# Designing an antibody Fv against a coelacanth pyrin domain protein

The target is pyrin domain-containing protein 1-like from Latimeria chalumnae.

Target sequence: MDKPIKHILYNILSELTGSEPKTFKWMLQDLKVKDGYRNILKGELEEADKCDLTDLLISYYPGGYAAEVMKNVLDVINKKDLAAKLNEEVQRGVNTSSTAT

Starting Fv, with heavy chain (HC) and light chain (LC) each numbered sequentially: VH: EVQLQQSGPELVKPGASVKMSCKASGYNFTDFGMHWNKQSHGKSLEWIGYIDPLYGDTGYNHKFKGKATLTVDKSSSTAYMDVRTLTSEDSAVYYCGRTLLRAIKYWGQGTTLTVSS VL: DVLMTQTPLSLPVSLGDQASISCRSSQTVLDSLGINRLEWYLQKPGQSPKLLIYKASNRFSGVPDRFSGSGSGTDFTLKISRVEAEDLGVYYCFQSLHSPYTFGGGTKLEIK

Structure prediction before any mutation:
């Protein structure tokens, strides 16, 4: 069984090191999002650990949109390896659920 | 330095409405959500709802839908709660509170509402 | 709605005693990432509530280390290792996982 989307996002965030978590949050707070969605409140992001950040992403960007948001931020902060890993993990979940036995 | 200053006590008659305020200072008002809670005399606290001060979005406890309305004025850094169709069951102390990731870190001093005929 | 049951309702103590307060929820407050969305507040006489503990066991900034939170899922405990006069008041647990968010009924910590 593939991991729930929450766990995929959490694991990707856990691979950010040094100042990268702060940079991720900084880029996320002003990211242009799709119409009908809103940016996460800046104060919430500043205080968020990676569990909180995962919860905020899912709450603000339900469905598959949270993963797209995370991918966009990862690309901007030059973590393209993590962006690719995220995309692979999400595609594995989609393909497996359609053919589950 | 973070302060939530609530409006003064209210004594009102049944059937009326009241609008109470919560003025924030010491932080950027639109950076954090605002929650409202009710404490009836001799009873525990009840969560009323929250408001996102940047966009004005609200979420309500189903028990207070249609009873309470949450709004903000960004220019004055003030949150408001309007409580309508008052009865004696609405007599309580009402608190505003600024969140810290679902927890309520800072509480106003409370507004006492007394509904009396 | 999630019912939060606190015991005892009143806890008489002498200064310097250890105190233990229980909170039980009718549904788990452990989220899918393993975080307990459970807070503890203290309301001193004539004051508004103040945050003590978040995520079941994390002390909020400025809260003395004599306060500790523990438990998971549906059963939680707040302990005060050595009660001081400033600790007197009513303690509330609060769950922030399931809307509507709900408080426990309170536990009054008071002098014998």
């Amino acid at each position: 069984m593939d991991k729930p989307i929450k766990h995929i996002l959490y694991n990707i965030l856990s691979e950010l090191t040094g100042s990268e978590p702060k940079t991720f949050k900084w880029m996320l707070q002003d990211l242009k999002v799709k119409d009908g969605y809103r940016n996460i409140l800046k104060g919430e992001l500043e205080e968020a650990d990676k569990c909180d950040l995962t919860d905020l992403l899912i709450s603000y960007y339900p469905g598959g949109y949270a993963a797209e948001v995370m991918k966009n931020v990862l690309d901007v902060i030059n973590k393209k390896d993590l962006a690719a890993k995220l995309n692979e993990e999400v595609q594995r979940g989609v393909n497996t659920s359609s053919t589950a036995t | 330095e973070v302060q939530l200053q609530q409006s003064g006590p209210e004594l009102v008659k049944p059937g009326a409405s009241v609008k109470m305020s919560c003025k924030a200072s010491g932080y950027n008002f639109t950076d954090f959500g605002m929650h409202w809670n009710k404490q009836s005399h001799g009873k525990s606290l009840e969560w009323i709802g929250y408001i996102d001060p940047l966009y004005g979005d609200t979420g309500y406890n189903h028990k207070f839908k249609g009873k309470a309305t949450l709004t903000v004025d960004k220019s004055s850094s003030t949150a408001y709660m309007d409580v309508r169709t008052l009865t004696s069951e609405d007599s309580a102390v009402y608190y505003c509170g600024r969140t810290l990731l679902r927890a309520i870190k800072y509480w106003g001093q409370g507004t006492t509402l007394t509904v009396s005929s | 709605d999630v019912l939060m049951t606190q015991t005892p309702l009143s806890l008489p103590v002498s200064l310097g005693d250890q105190a233990s307060i229980s909170c039980r929820s009718s549904q788990t407050v452990l989220d899918s990432l393993g975080i307990n969305r459970l807070e503890w507040y203290l309301q001193k006489p004539g004051q508004s509530p103040k945050l003590l503990i978040y995520k079941a066991s994390n002390r909020f900034s400025g809260v003395p280390d004599r306060f500790s939170g523990s438990g998971s899922g549906t059963d939680f405990t707040l302990k005060i290792s050595r009660v001081e006069a400033e600790d007197l008041g009513v303690y509330y647990c609060f769950q922030s996982l399931h809307s509507p968010y709900t408080f426990g009924g309170g536990t009054k910590l008071e002098i014998k």

All structures here are models, and every statement about binding rests on computation rather than measurement.

## 1. HC T99H and LC L33Q

Problem: How does the starting sequence respond to HC T99H in CDR-H3 together with LC L33Q in CDR-L1?

Solution: Computed binding goes down, and the parent sequence stays. HC T99 only grazes target E44, while LC L33 packs against target K6, C51 and T54. The mutant cannot be placed reliably, so a bulkier histidine and a more polar glutamine are both suspects.

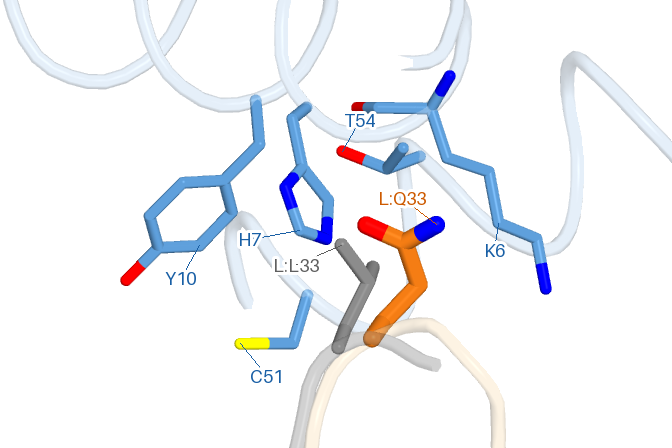
LC L33Q overlaid on the parent pose near target K6, H7, Y10, C51 and T54, with the old side chain gray, the new one orange and target residues blue. Each close-up shows one of several predicted models, with close polar atoms joined by dashes; the text follows the consensus of the predictions, so the two can differ.

## 2. LC L30Q and LC S32D

Problem: What happens when CDR-L1 takes LC L30Q and S32D?

Solution: The modelled interface improves, and this mutant becomes the parent sequence. LC position 30 makes no lasting contact either way. LC S32 has a backbone hydrogen bond with target H7; the aspartate instead packs against target K6, and LC L33 gains target Y10. An acid beside lysine plausibly helps, though neither mutation is tested alone.

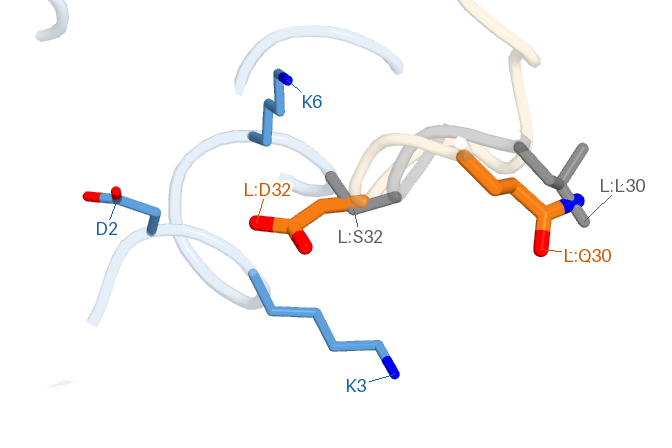
LC S32D and L30Q with target D2, K3 and K6.

## 3. HC D57G and HC R102Q

Problem: What follows from HC D57G in CDR-H2 plus HC R102Q in CDR-H3?

Solution: Computed binding falls sharply, so both are dropped. In the parent sequence, HC D57 forms a salt bridge with target R38, and HC R102 forms one with target D55 while hydrogen-bonding to target S59. Removing both charges may explain why no dependable pose emerges.

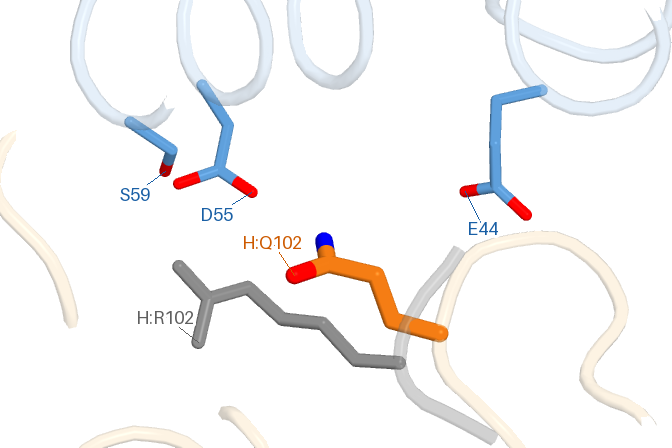
HC R102Q overlaid on the parent pose, with target E44, D55 and S59.

## 4. HC D52N

Problem: Does exchanging an acid for its amide, HC D52N in CDR-H2, matter?

Solution: The mutation is predicted to be helpful and is carried forward. Both side chains pack against target L41, and a neutral amide probably costs less to bury beside leucine. The contacts themselves show no gain; HC L101 even loses a backbone hydrogen bond with target E44.

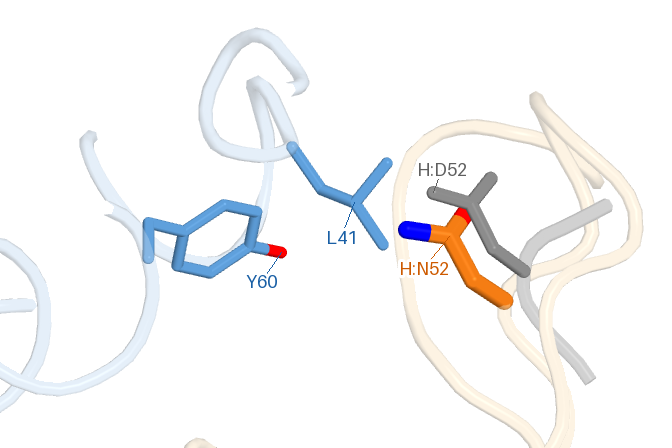
HC D52N with target L41 and Y60.

## 5. HC T30Y and LC R37L

Problem: How does a mutant with HC T30Y in CDR-H1 and LC R37L in CDR-L1 fare?

Solution: The modelled interface deteriorates, and the parent sequence is retained. HC position 30 merely brushes target L41 before and after. LC R37 forms salt bridges with target D52 and D55, whereas leucine has no stable contact, although LC D31 gains a salt bridge with target K6. Leucine may suit this acidic patch poorly, but the tyrosine could also be responsible.

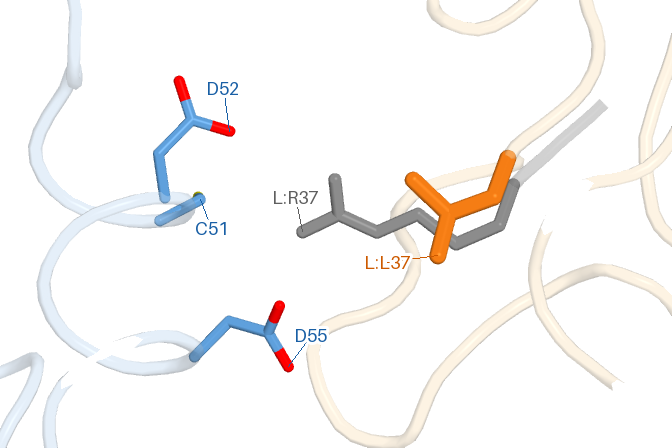
LC R37L with target C51, D52 and D55.

## 6. HC G33V and HC Y55D

Problem: What is the effect of HC G33V in CDR-H1 with HC Y55D in CDR-H2?

Solution: The pair is predicted to be harmful and is discarded. Like glycine, valine hardly reaches target L41, though it also grazes target E44. HC Y55 packs against target R38 and hydrogen-bonds to the backbone of target N39. Aspartate keeps the packing and adds a salt bridge with R38 but loses the hydrogen bond, possibly a poor trade.

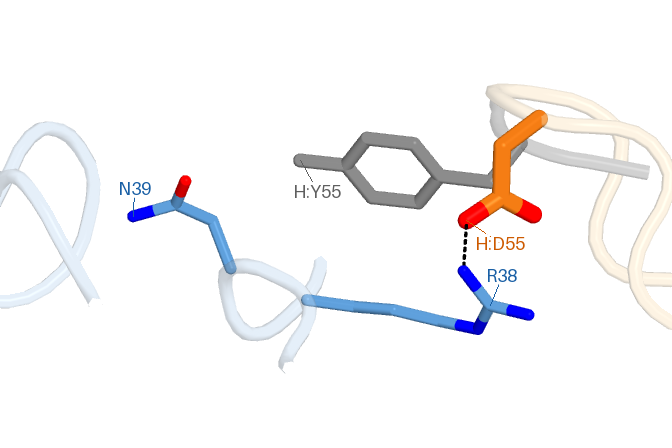
HC Y55D with target R38 and N39.

## 7. HC G33L and HC T99S

Problem: What do HC G33L in CDR-H1 and HC T99S in CDR-H3 do together?

Solution: Computed binding goes up, giving a new parent sequence. Leucine packs against target L41, which glycine and valine only skim, so its longer hydrophobic side chain may fill a gap. Serine lightly touches target E47, where threonine has no consistent contact. The gain belongs to the pair.

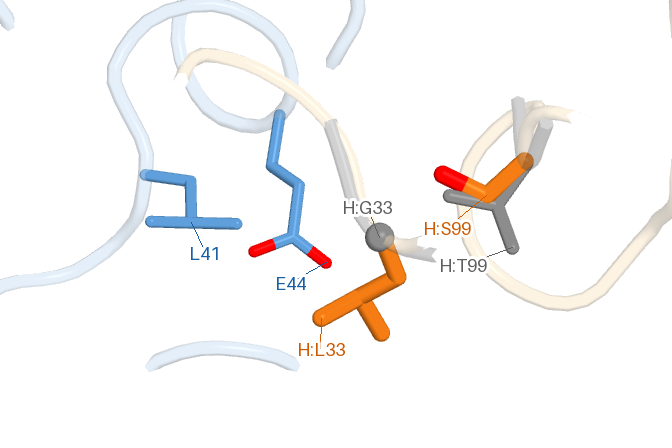
HC G33L and T99S with target L41 and E44.

## 8. HC Y55L and LC D31R

Problem: How does the design take HC Y55L in CDR-H2 and LC D31R in CDR-L1?

Solution: The modelled interface deteriorates severely, and neither mutation is kept. Leucine lacks the hydroxyl that HC Y55 can offer the backbone of target N39. LC D31 lies near the like-charged target D55, making arginine look attractive, but the positive target K6 is also close. With no trustworthy pose, either explanation is tentative.

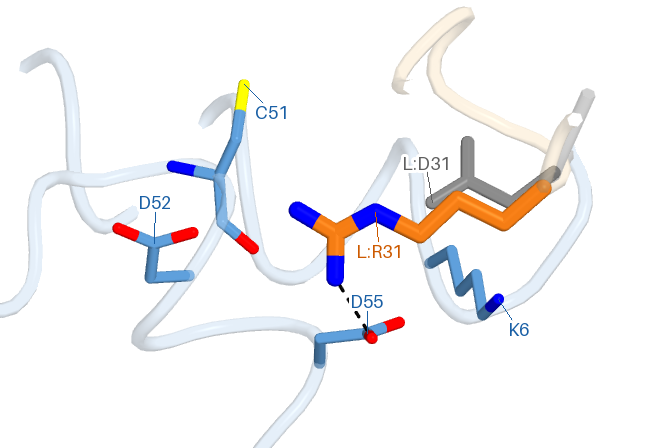
LC D31R with target K6, C51, D52 and D55.

## 9. HC D31E and HC D57Y

Problem: What results from HC D31E in CDR-H1 alongside HC D57Y in CDR-H2?

Solution: Computed binding drops steeply, so the parent sequence stands. Glutamate keeps the backbone-to-backbone hydrogen bond with target G43 and adds packing against target K42, but approaches the like-charged target E46. Tyrosine gives up the salt bridge with target R38 and finds no firm replacement. Both electrostatic changes could contribute.

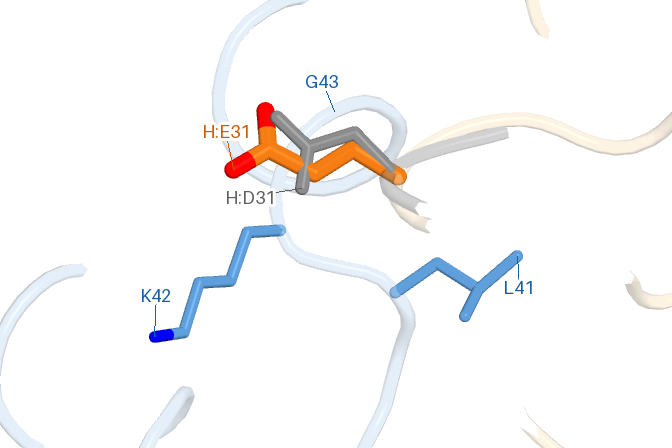
HC D31E with target L41, K42 and G43.

## 10. HC Y55D and HC D57W

Problem: What if HC Y55D and D57W swap the order of aromatic and acid in CDR-H2?

Solution: The swap is predicted to be very harmful and is rejected. Both new residues pack against target R38, and the salt bridge moves to HC position 55, but the hydrogen bond to target N39 disappears. Pairing with R38 from elsewhere apparently cannot replace the original arrangement.

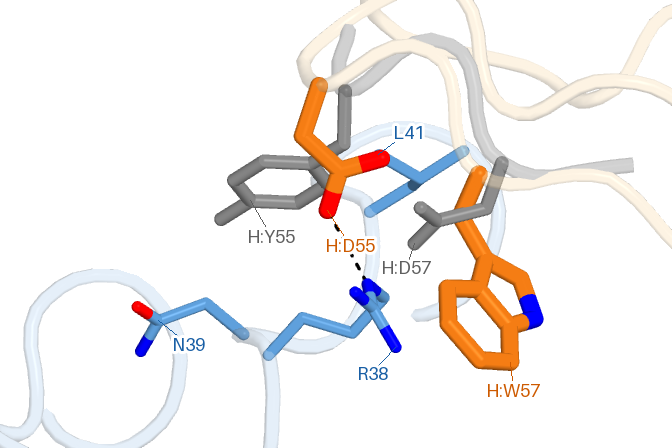
HC Y55D and D57W with target R38, N39 and L41.

## 11. HC F32Y and HC R102V

Problem: Where does HC F32Y in CDR-H1, combined with HC R102V in CDR-H3, lead?

Solution: Computed binding goes down, leaving the parent sequence unchanged. Tyrosine preserves the packing against target G43 and E47 and adds a hydrogen bond to E47. Valine loses the salt bridge with target D55, while HC L101 shifts from target A48 to L56. The lost charge pair probably outweighs the new hydrogen bond.

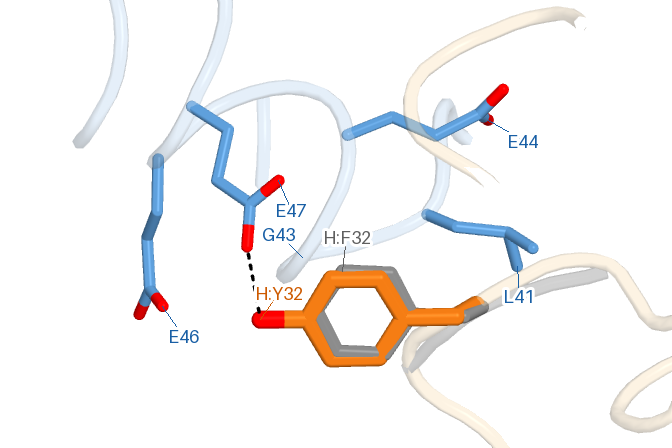
HC F32Y with target L41, G43, E44, E46 and E47.

## 12. LC L33I

Problem: Does the isomer exchange LC L33I in CDR-L1 make a difference?

Solution: It is predicted to be harmless but brings no gain, so leucine stays. Isoleucine still packs against target K6, H7 and Y10, and contacts target C51 in place of T54. This helical surface seems to accept either hydrophobic shape.

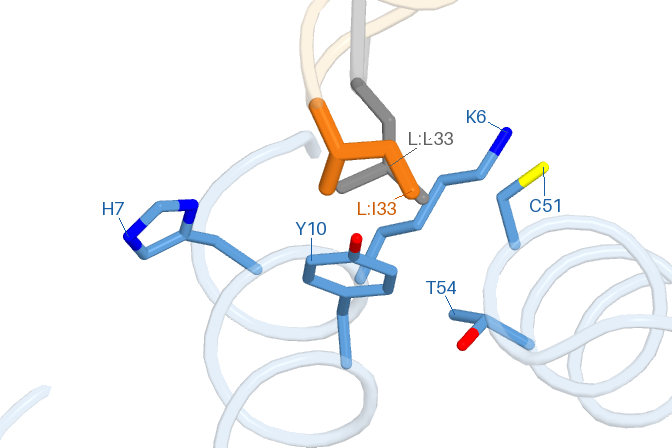
LC L33I with target K6, H7, Y10, C51 and T54.

## 13. HC D31N and HC L54W

Problem: How do HC D31N in CDR-H1 and HC L54W in CDR-H2 affect the model?

Solution: The modelled interface deteriorates, and both are set aside. Asparagine preserves the backbone hydrogen bond with target G43. HC L54 packs against target L41, but tryptophan scarcely meets it, suggesting that the large, rigid ring fits poorly.

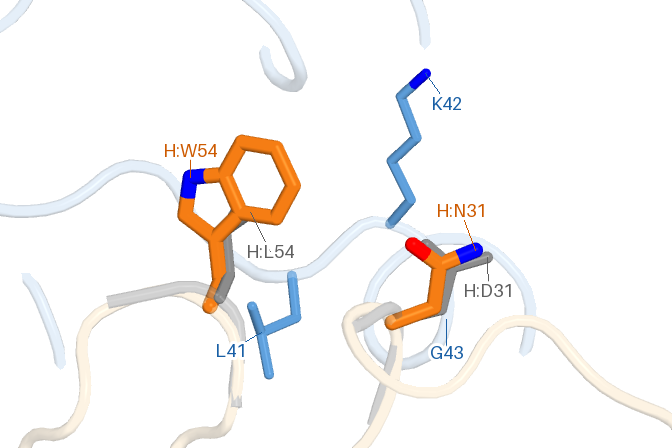
HC D31N and L54W with target L41, K42 and G43.

## 14. HC S99H and HC L101K

Problem: What happens when CDR-H3 receives HC S99H and L101K?

Solution: These mutations are predicted to be harmful and are not adopted. Histidine loses serine's faint contact with target E47. HC L101 packs against target E44, E47, A48 and D52; lysine keeps E47 and D52 and hydrogen-bonds to the E47 backbone, yet forms no salt bridge. Despite the surrounding acids, nonpolar packing may matter more here, although the histidine could share the blame.

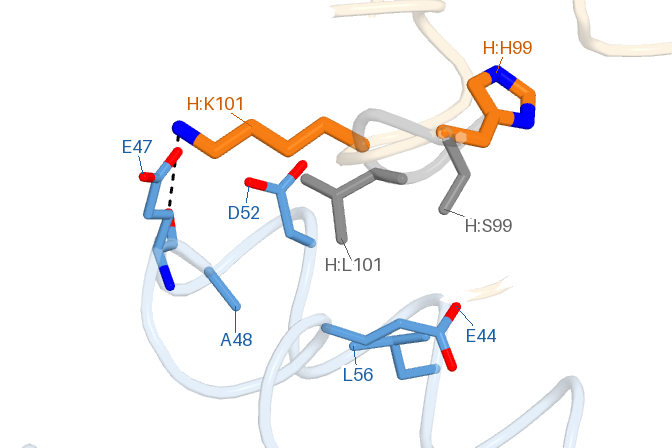
HC L101K and S99H with target E44, E47, A48, D52 and L56.

## 15. HC L54K and LC R37Y

Problem: What comes of HC L54K in CDR-H2 with LC R37Y in CDR-L1?

Solution: Computed binding goes up, and the mutant becomes the parent sequence. Lysine maintains the packing against target L41, presumably through its flexible carbon chain. Tyrosine surrenders the salt bridges with target D52 and D55 and only grazes target K6 and D55, while HC L101 trades target A48 for L56. These contacts do not explain the gain, but the LC R37 salt bridges are evidently dispensable in this setting.

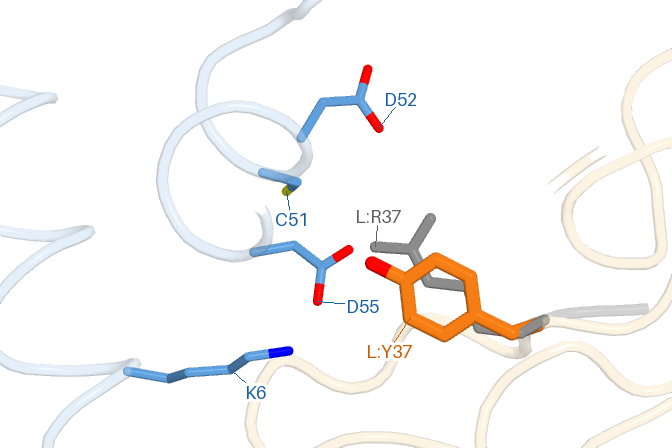
LC R37Y with target K6, C51, D52 and D55.

## 16. HC L33I and LC Y37F

Problem: How does the design respond to HC L33I in CDR-H1 and LC Y37F in CDR-L1?

Solution: Computed binding holds about level, so the parent sequence remains. Isoleucine packs against target L41 as leucine does, and phenylalanine still skims target D55. HC D57 adds packing against target R38, and HC R102 a hydrogen bond to target S59. The tyrosine hydroxyl appears to matter little.

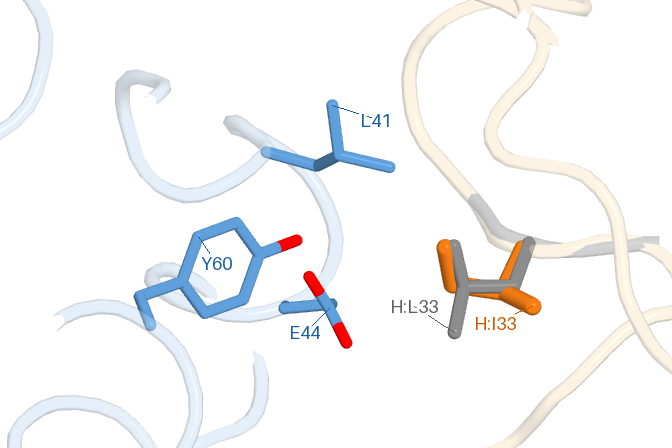
HC L33I with target L41, E44 and Y60.

## 17. HC D31Y and LC L33E

Problem: What is the outcome of HC D31Y in CDR-H1 plus LC L33E in CDR-L1?

Solution: The modelled interface deteriorates greatly, and the pair is abandoned. Tyrosine keeps the backbone bond with target G43 and packs against target K42 and G43. Glutamate retains target K6, H7 and Y10 and hydrogen-bonds to the H7 backbone, but loses target C51 and T54. Even new salt bridges from HC R98 and K105 to target E47 do not compensate. Burying a charge in leucine's place is a plausible cause, though not isolated.

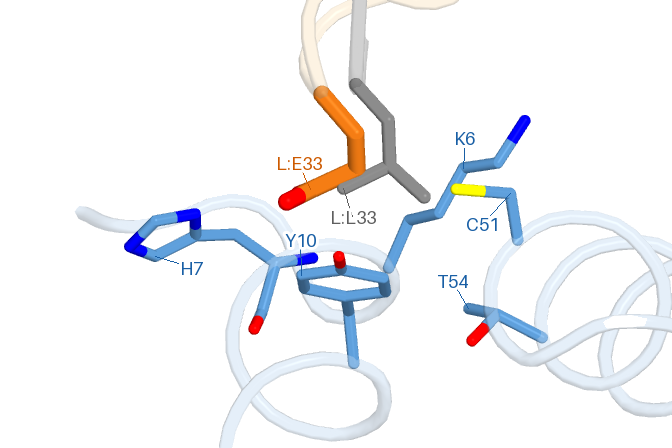
LC L33E with target K6, H7, Y10, C51 and T54.

## 18. HC D31N and LC K55R

Problem: What do HC D31N in CDR-H1 and LC K55R in CDR-L2 change?

Solution: Computed binding is essentially unchanged, and the parent sequence is kept. Asparagine holds the backbone bond with target G43, and arginine reproduces lysine's salt bridges with target D49 and D52, though LC L33 loses target C51. Tolerance of HC D31N here points to HC L54W as the likelier liability in mutant 13.

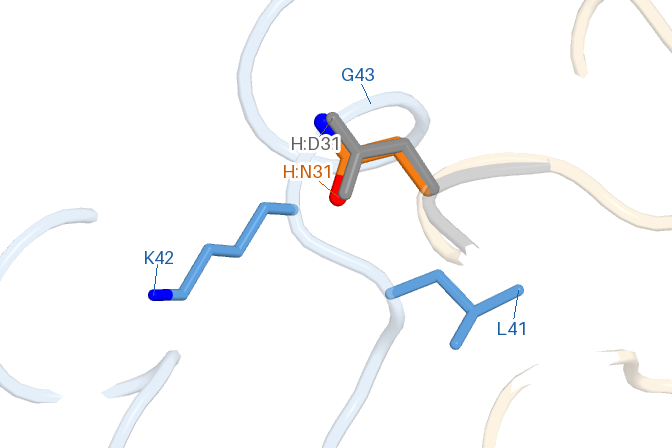
HC D31N with target L41, K42 and G43.

## What the predictions favor

The best design is mutant 15, carrying HC G33L, D52N, L54K and T99S with LC L30Q, S32D and R37Y. Its computed binding is far better than the starting design's, and its interface is modelled with confidence.

Final sequence: VH: EVQLQQSGPELVKPGASVKMSCKASGYNFTDFLMHWNKQSHGKSLEWIGYINPKYGDTGYNHKFKGKATLTVDKSSSTAYMDVRTLTSEDSAVYYCGRSLLRAIKYWGQGTTLTVSS VL: DVLMTQTPLSLPVSLGDQASISCRSSQTVQDDLGINYLEWYLQKPGQSPKLLIYKASNRFSGVPDRFSGSGSGTDFTLKISRVEAEDLGVYYCFQSLHSPYTFGGGTKLEIK

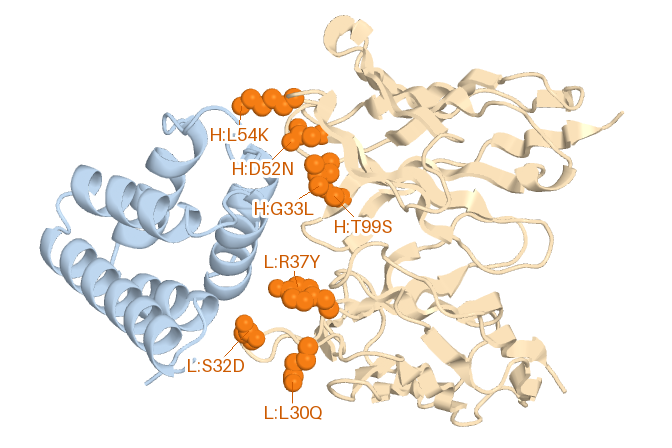
The final complex, with the target pale blue, the binder pale orange and side chains that differ from the start as orange spheres.

Since most mutations come in pairs, individual preferences are largely inferred. Around target L41, the predictions favor leucine or isoleucine at HC 33, neutral asparagine at HC 52 and a flexible chain at HC 54. They favor keeping HC Y55 and D57 for target R38 and N39, with HC D31 and F32 against target G43.

Along the acidic stretch from target E44 to D55, the models prefer hydrophobic HC L100 and L101, supported by positive charges at HC 102 and LC 55. LC 37 can be aromatic. Near target K6, H7 and Y10, they favor acids at LC 31 and 32 and leucine or isoleucine at LC 33.

The changes to avoid, each seen only in mutants with lower computed binding, are replacing HC Y55, D57 or R102, placing histidine at HC 99, tryptophan at HC 54 or lysine at HC 101, reversing the charge at LC 31, and making LC 33 polar.